The target is a DUF2171 domain-containing protein from a Candidatus Aminicenantes bacterium, possibly just one domain of it.

Target sequence: MNKETLKKGTRIFYGGDMANDEGFGTITSQQTDKFGDFLTIKMDDGREFKSLTPALFSEEYLGHGGTRWVTKEAWEIFRKKTFARFIESAKATK

Starting nanobody, numbered sequentially along the chain: QVQLVETGGGLVQPGGSLRLSCTASGFLGGVIAMTWYRQAPGKQRELVAVIWTPDSVTNYTDSVRGRFTISRDNTKNMVYLQMNSLKPEDTAVYYCNVFGNSSWGQGTQVTVSS

This is the structural model for those sequences.
């Protein structure tokens, strides 16, 4: 994921995992040191995730289980695409 | 194994109202979308409404917009369909579902007749 996309103030969606609930949040810092780039994210529910790498972020949200970090924009694109799929899959009676 | 149980159907006159309920169980993870569909005799099943769990956004097919309202109860994995201003063309078996599930419940019959 591009550093310009993952800057302070960017809204994100976290898909969750077995230990952590999904939710929305905001990138509150992006720092670079000799080991690489690191993000801090504050979730709307109060959780804070520190020392995240940009490599954890995917360009698209696919709706599958497991840990997924995406932008909120990617979540909204997924929602729109999936609504269209619901309309089409309903027509395929099985 | 996901289990879907629809209730609340019945016989109602045109212009009347019904409230459908759905319980979804058997998921290991969270549910990101819950849906209502309907199927009239001799017709393809069609989408009615969607509610998206993470942001609570709702979507409706054009034929029901303004008359039907989808809602949910997070604590019970329940979804509801409030149906107002019912018309004979709303007569169908109504089914709920969840994102990622390919199985269907028995549905609940809604009949709108004078």

Every structure and change in binding here comes from computer prediction, with nothing measured at the bench.

The first variant changes the binder's Asp55 to Arg and Asn59 to Phe, both in CDR2, and ranks far worse than the start. Asp55 normally lies against the target's Phe24, hydrogen-bonds to Trp75 and forms a salt bridge with Arg79, while Asn59 rests on Phe83. The variant has no reliable predicted pose. Repulsion from Arg79 is a plausible cause, but the two substitutions cannot be separated.

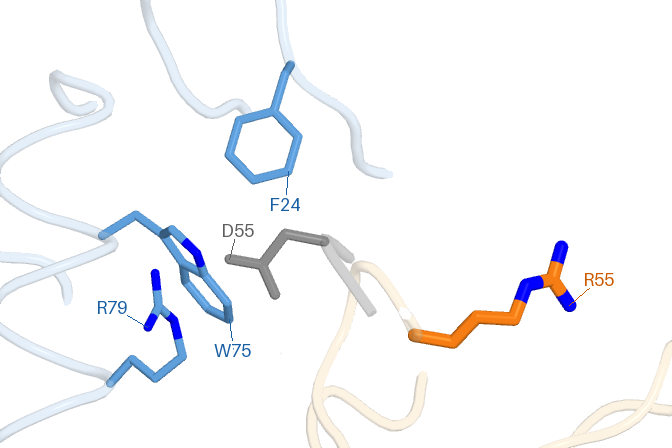
Asp55 to Arg, overlaid on the earlier pose near Phe24, Trp75 and Arg79, with the old side chain gray, the new one orange and target residues blue. In every panel, a dashed line is a polar contact in that particular model; the text goes by what most predictions agree on, which may be fewer bonds.

With Val50 to Leu and Asp55 to Phe in CDR2, computed binding drops sharply. Leu50 keeps valine's contacts with the target's Phe83 and Phe86, but Phe55 only grazes Glu22, giving up the hydrogen bond and salt bridge. Other loop residues find new partners, with the binder's Asn59 now bonding to Arg79, which apparently does not compensate.

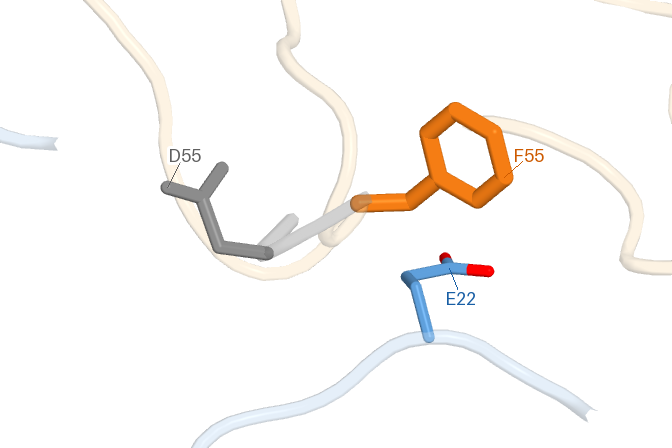
Asp55 to Phe near the target's Glu22, with the old binder overlaid on the new pose.

Pairing Ala33 to Phe in CDR1 with Asp55 to Asn is predicted to weaken binding greatly. No dependable pose emerges. Ala33 sits against the target's Phe86, where a ring may not fit, and Asn keeps aspartate's shape but lacks the charge that complements Arg79. Either could be responsible.

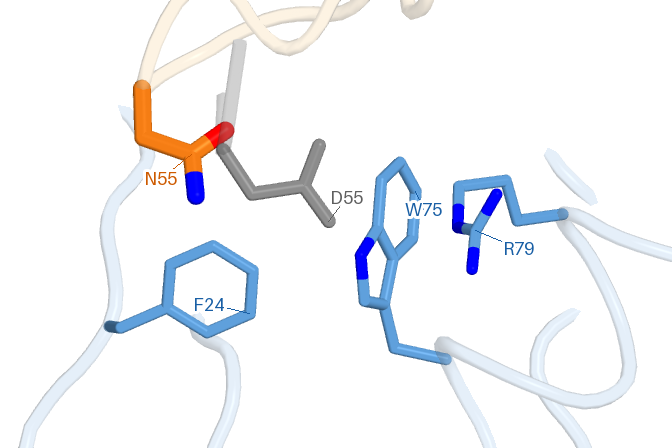
Asp55 to Asn beside the target's Phe24, Trp75 and Arg79.

Thr35 to Ser in CDR1, together with Val50 to Ile, leaves computed binding about the same. Ser35 no longer reaches the target's Phe86, and Ile50 touches Phe83 but not Phe86. The binder's Leu47 also loses Ile87, and its Trp52 loses Phe83. This hydrophobic patch seems to tolerate modest reshaping, but the starting design remains the best design so far.

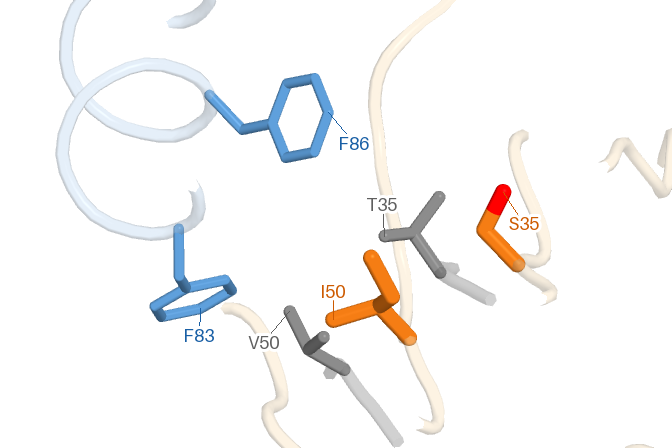
Val50 to Ile and Thr35 to Ser beside the target's Phe83 and Phe86.

Val50 to Tyr, on its own, ranks far worse. Tyr50 still meets the target's Phe83 and Phe86, but the binder's Trp52 and Asn59 both come off Phe83, and Trp52 picks up Phe78. The large ring probably displaces its neighbours, and a new hydrogen bond from the binder's Tyr37 to the Phe86 backbone does not rescue it.

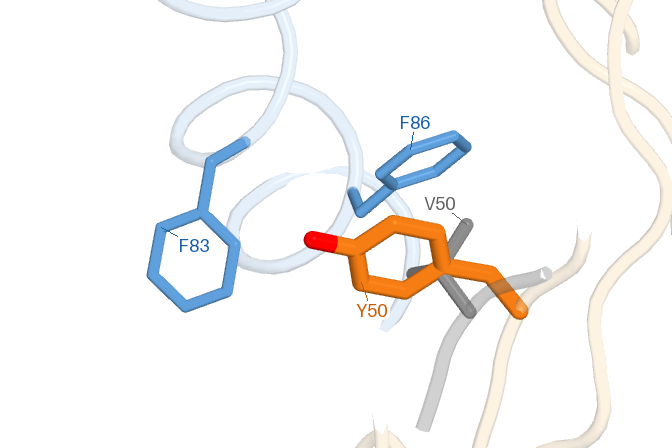
Val50 to Tyr beside the target's Phe83 and Phe86.

Changing Trp52 to Arg in CDR2 sends computed binding steeply down. The tryptophan lies along a target helix, against Trp75, Arg79, Thr82, Phe83 and Phe86, and the variant cannot be placed with confidence. Arginine likely suits this spot poorly because it brings a flexible, positive side chain to a largely aromatic surface beside Arg79.

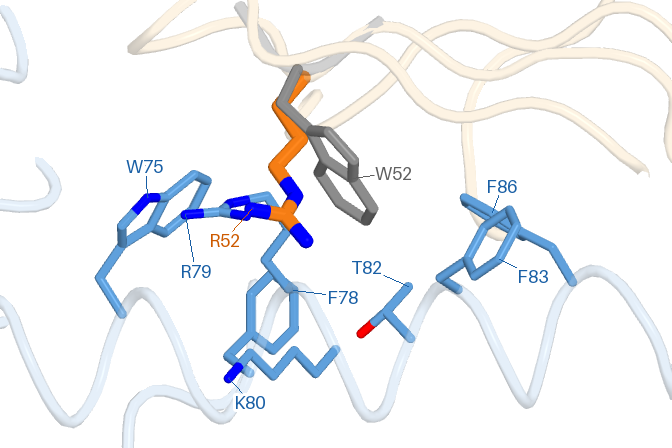
Trp52 to Arg, overlaid on the earlier pose along the target's Trp75, Arg79, Thr82, Phe83 and Phe86.

In CDR1, Ile32 to Met is predicted to weaken binding. Isoleucine rests on the target's Phe78, whereas methionine leaves it for Glu22, Tyr61 and Trp75. The likely cost is trading a hydrophobic contact for a place beside an acid that methionine cannot pair with.

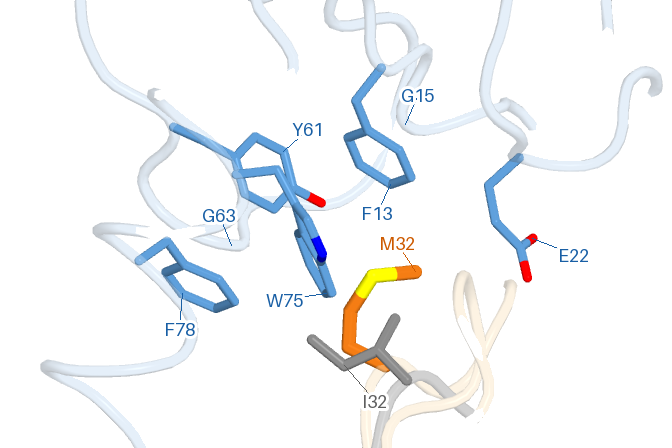
Ile32 to Met among the target's Glu22, Tyr61, Trp75 and Phe78.

Ile32 to Phe ranks worse than the best design so far. The ring also leaves the target's Phe78, spreading across Phe13, Gly15, Glu22, Tyr61, Gly63 and Trp75, while the binder's Leu47 loses Ile87. Touching more of the target is not enough, perhaps because the ring covers Glu22 without offering it a polar partner.

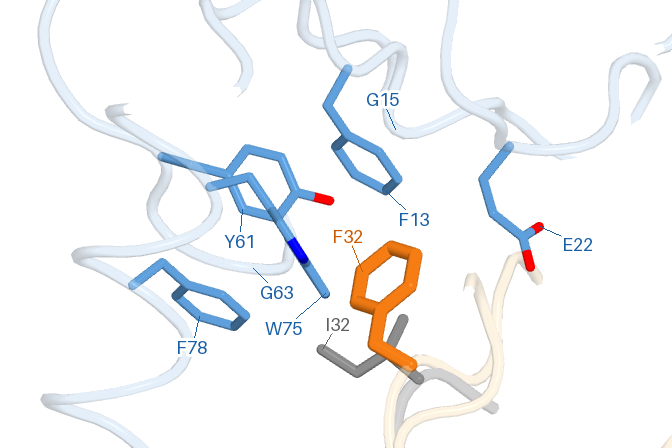
Ile32 to Phe among the target's Phe13, Gly15, Glu22, Tyr61, Trp75 and Phe78.

Computed binding falls a long way with Pro54 to Tyr and Val57 to Trp, both in CDR2. Pro54 nestles against the target's Phe13, Phe24 and Trp75, and Val57 against Arg79. The variant's pose is too uncertain to interpret, though added bulk or the loss of proline's rigidity could disturb the loop.

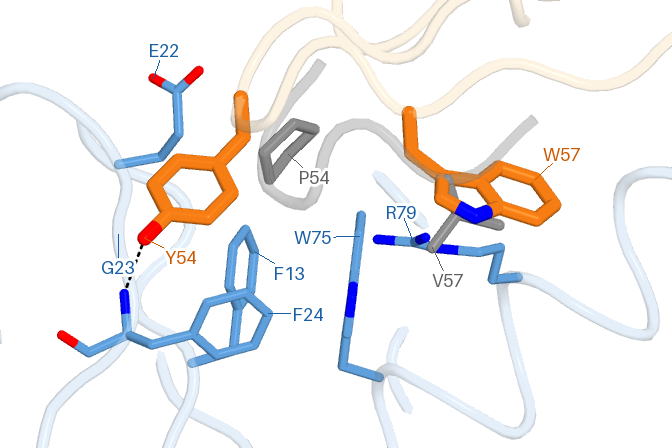
Pro54 to Tyr and Val57 to Trp near the target's Phe13, Phe24, Trp75 and Arg79.

Trp52 to Leu ranks far worse, and no convincing pose is found. Leucine is hydrophobic, so greasiness alone seems insufficient here. It probably cannot span the stretch from the target's Trp75 to Phe86 as the broad, flat indole does.

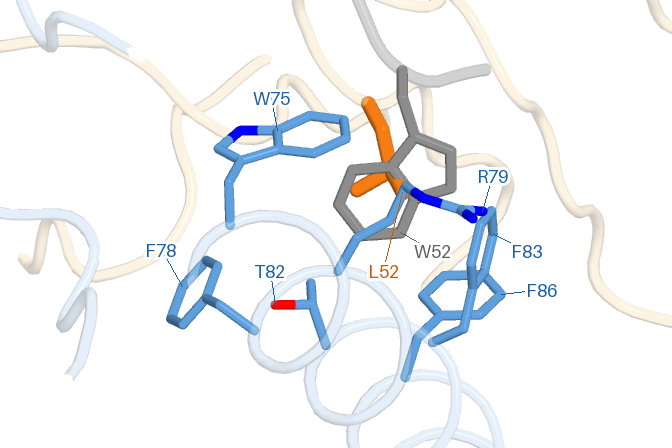
Trp52 to Leu beside the target's Trp75, Arg79, Thr82, Phe83 and Phe86.

Trp52 to Asp is predicted to weaken binding severely. Although an acid could in principle pair with the target's Arg79, the model settles on no trustworthy pose. With Arg, Leu and Asp all faring so poorly, the common explanation is most likely the missing indole.

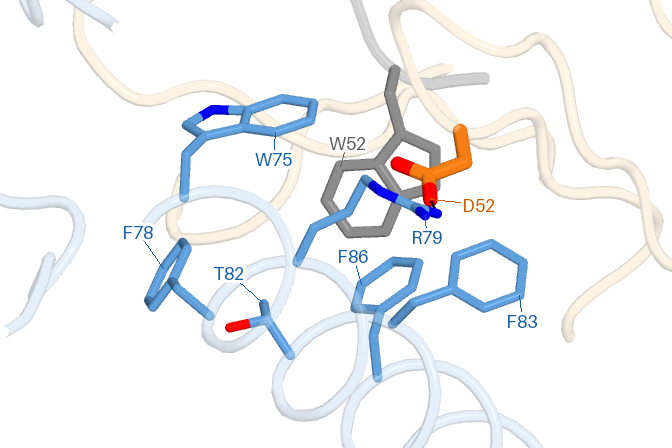
Trp52 to Asp beside the target's Trp75, Arg79, Thr82, Phe83 and Phe86.

With Ile32 to Lys, computed binding goes up, making this the best design so far. Like Met and Phe, lysine leaves the target's Phe78. It lies against Phe13, Glu22 and Trp75, but also forms a salt bridge with Glu22 and a hydrogen bond to the Gly15 backbone. That combination of a hydrocarbon stem and a charged tip plausibly explains the difference, and Lys32 is carried forward.

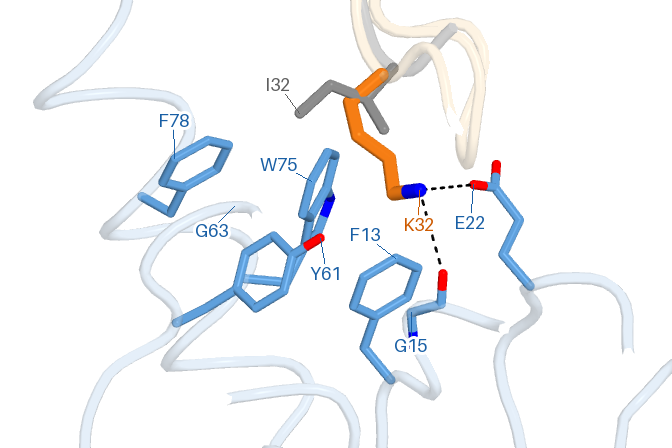
Ile32 to Lys among the target's Phe13, Gly15, Glu22, Trp75 and Phe78.

Adding Gly30 to Asn in CDR1 and Gly100 to His in CDR3 is predicted to strengthen binding, and both substitutions are kept. Neither glycine has a lasting contact with the target. Asn30 hydrogen-bonds to the backbone of the target's Asp17, Asn20 and Glu22 and rests against Asp21 and Glu22, while His100 only brushes Gly63. A small amide suits such exposed loop backbone, but neither substitution is tested alone, so the gain belongs to the pair.

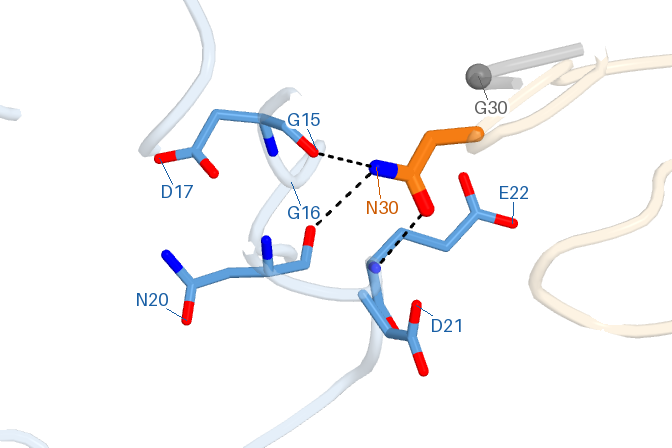
Gly30 to Asn beside the target's Asp17, Asn20, Asp21 and Glu22.

Phe99 to Val in CDR3 ranks worse than this new best design. Phenylalanine covers the target's Phe78, Thr82 and Phe86, whereas valine reaches only Phe86. The binder's Asn30 also stops packing against Glu22. The shorter side chain presumably leaves part of the helix face uncovered.

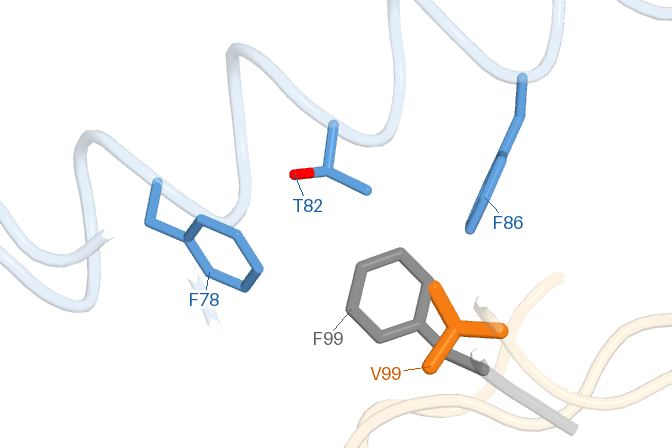
Phe99 to Val beside the target's Phe78, Thr82 and Phe86.

Asn30 to Arg combined with Asp55 to Gly brings a large drop in computed binding. Arg30 keeps a hydrogen bond to the target's Asp17 backbone and forms salt bridges with Asp21 and Glu22, but loses the backbone bonds to Asn20 and Glu22. Gly55 makes no sustained contact, and the binder's Lys32 no longer packs against Phe13, Glu22 or Trp75. Losing Asp55 is a likely contributor, though Arg30 may also disturb Lys32.

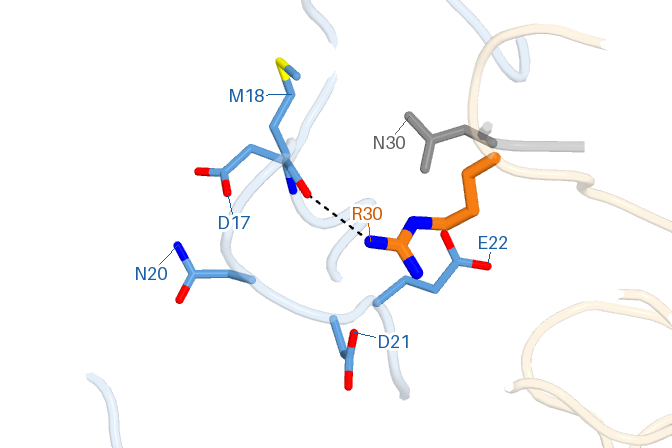
Asn30 to Arg near the target's Asp17, Asn20, Asp21 and Glu22, with the old binder overlaid on the new pose.

Val57 to Trp with Thr58 to Pro, both in CDR2, ranks about level with the best design so far and is not kept. Trp57 rests on the target's Arg79 as valine does, and neither Thr58 nor Pro58 engages the target. The binder's Leu47 regains Ile87, while its Gln44 stops packing against Lys91. Since Trp57 is tolerated here, Pro54 to Tyr becomes the likelier cause of the earlier drop, although the surrounding sequence differs.

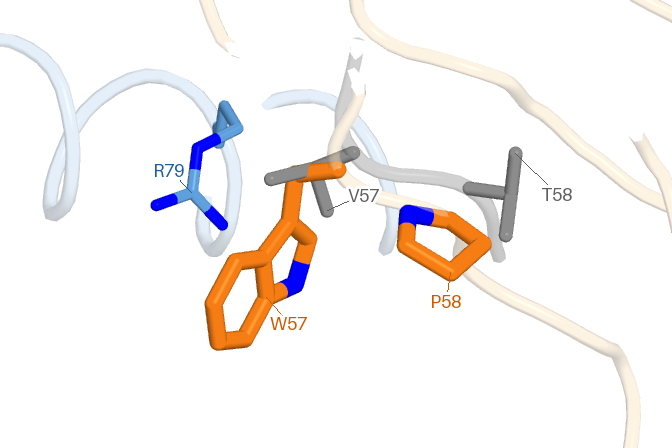
Val57 to Trp and Thr58 to Pro near the target's Arg79.

The best design overall carries Gly30 to Asn, Ile32 to Lys and Gly100 to His. It ranks better than the start, and its interface is predicted with confidence.

Final sequence: QVQLVETGGGLVQPGGSLRLSCTASGFLGNVKAMTWYRQAPGKQRELVAVIWTPDSVTNYTDSVRGRFTISRDNTKNMVYLQMNSLKPEDTAVYYCNVFHNSSWGQGTQVTVSS

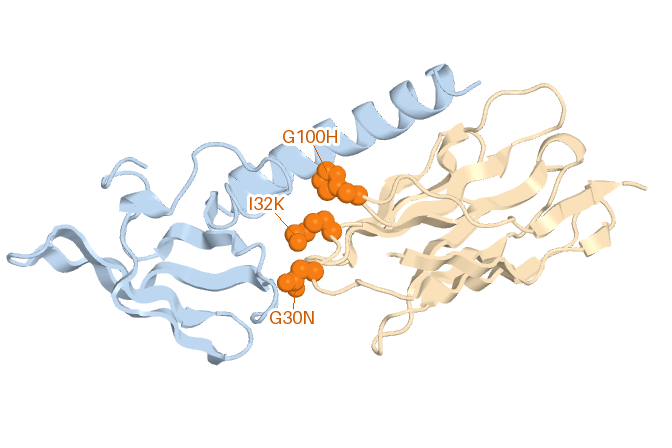
The final complex, with the target pale blue, the binder pale orange and the side chains changed from the start as orange spheres.

The predictions favor a binder that covers the target's aromatic helix face, from Trp75 to Phe86, with large rings in the right places: Trp at binder position 52 and Phe at 99. Position 50 appears to suit a compact aliphatic side chain such as Val or Ile, and Pro54 is worth keeping against the target's Phe13, Phe24 and Trp75. Asp55 supplies a partner for the target's Trp75 and Arg79, and every variant lacking it ranks far worse, though each also carries a second substitution.

At the target's acidic loop, the predictions favor polar partners: Lys32 for Glu22 and the Gly15 backbone, and Asn30, gained alongside His100, for the backbone between Asp17 and Glu22. Binder positions 35, 57 and 58 look more forgiving. They argue against replacing Trp52, shrinking Phe99, putting Tyr at 50, removing the acid at 55, or placing Met or Phe at 32.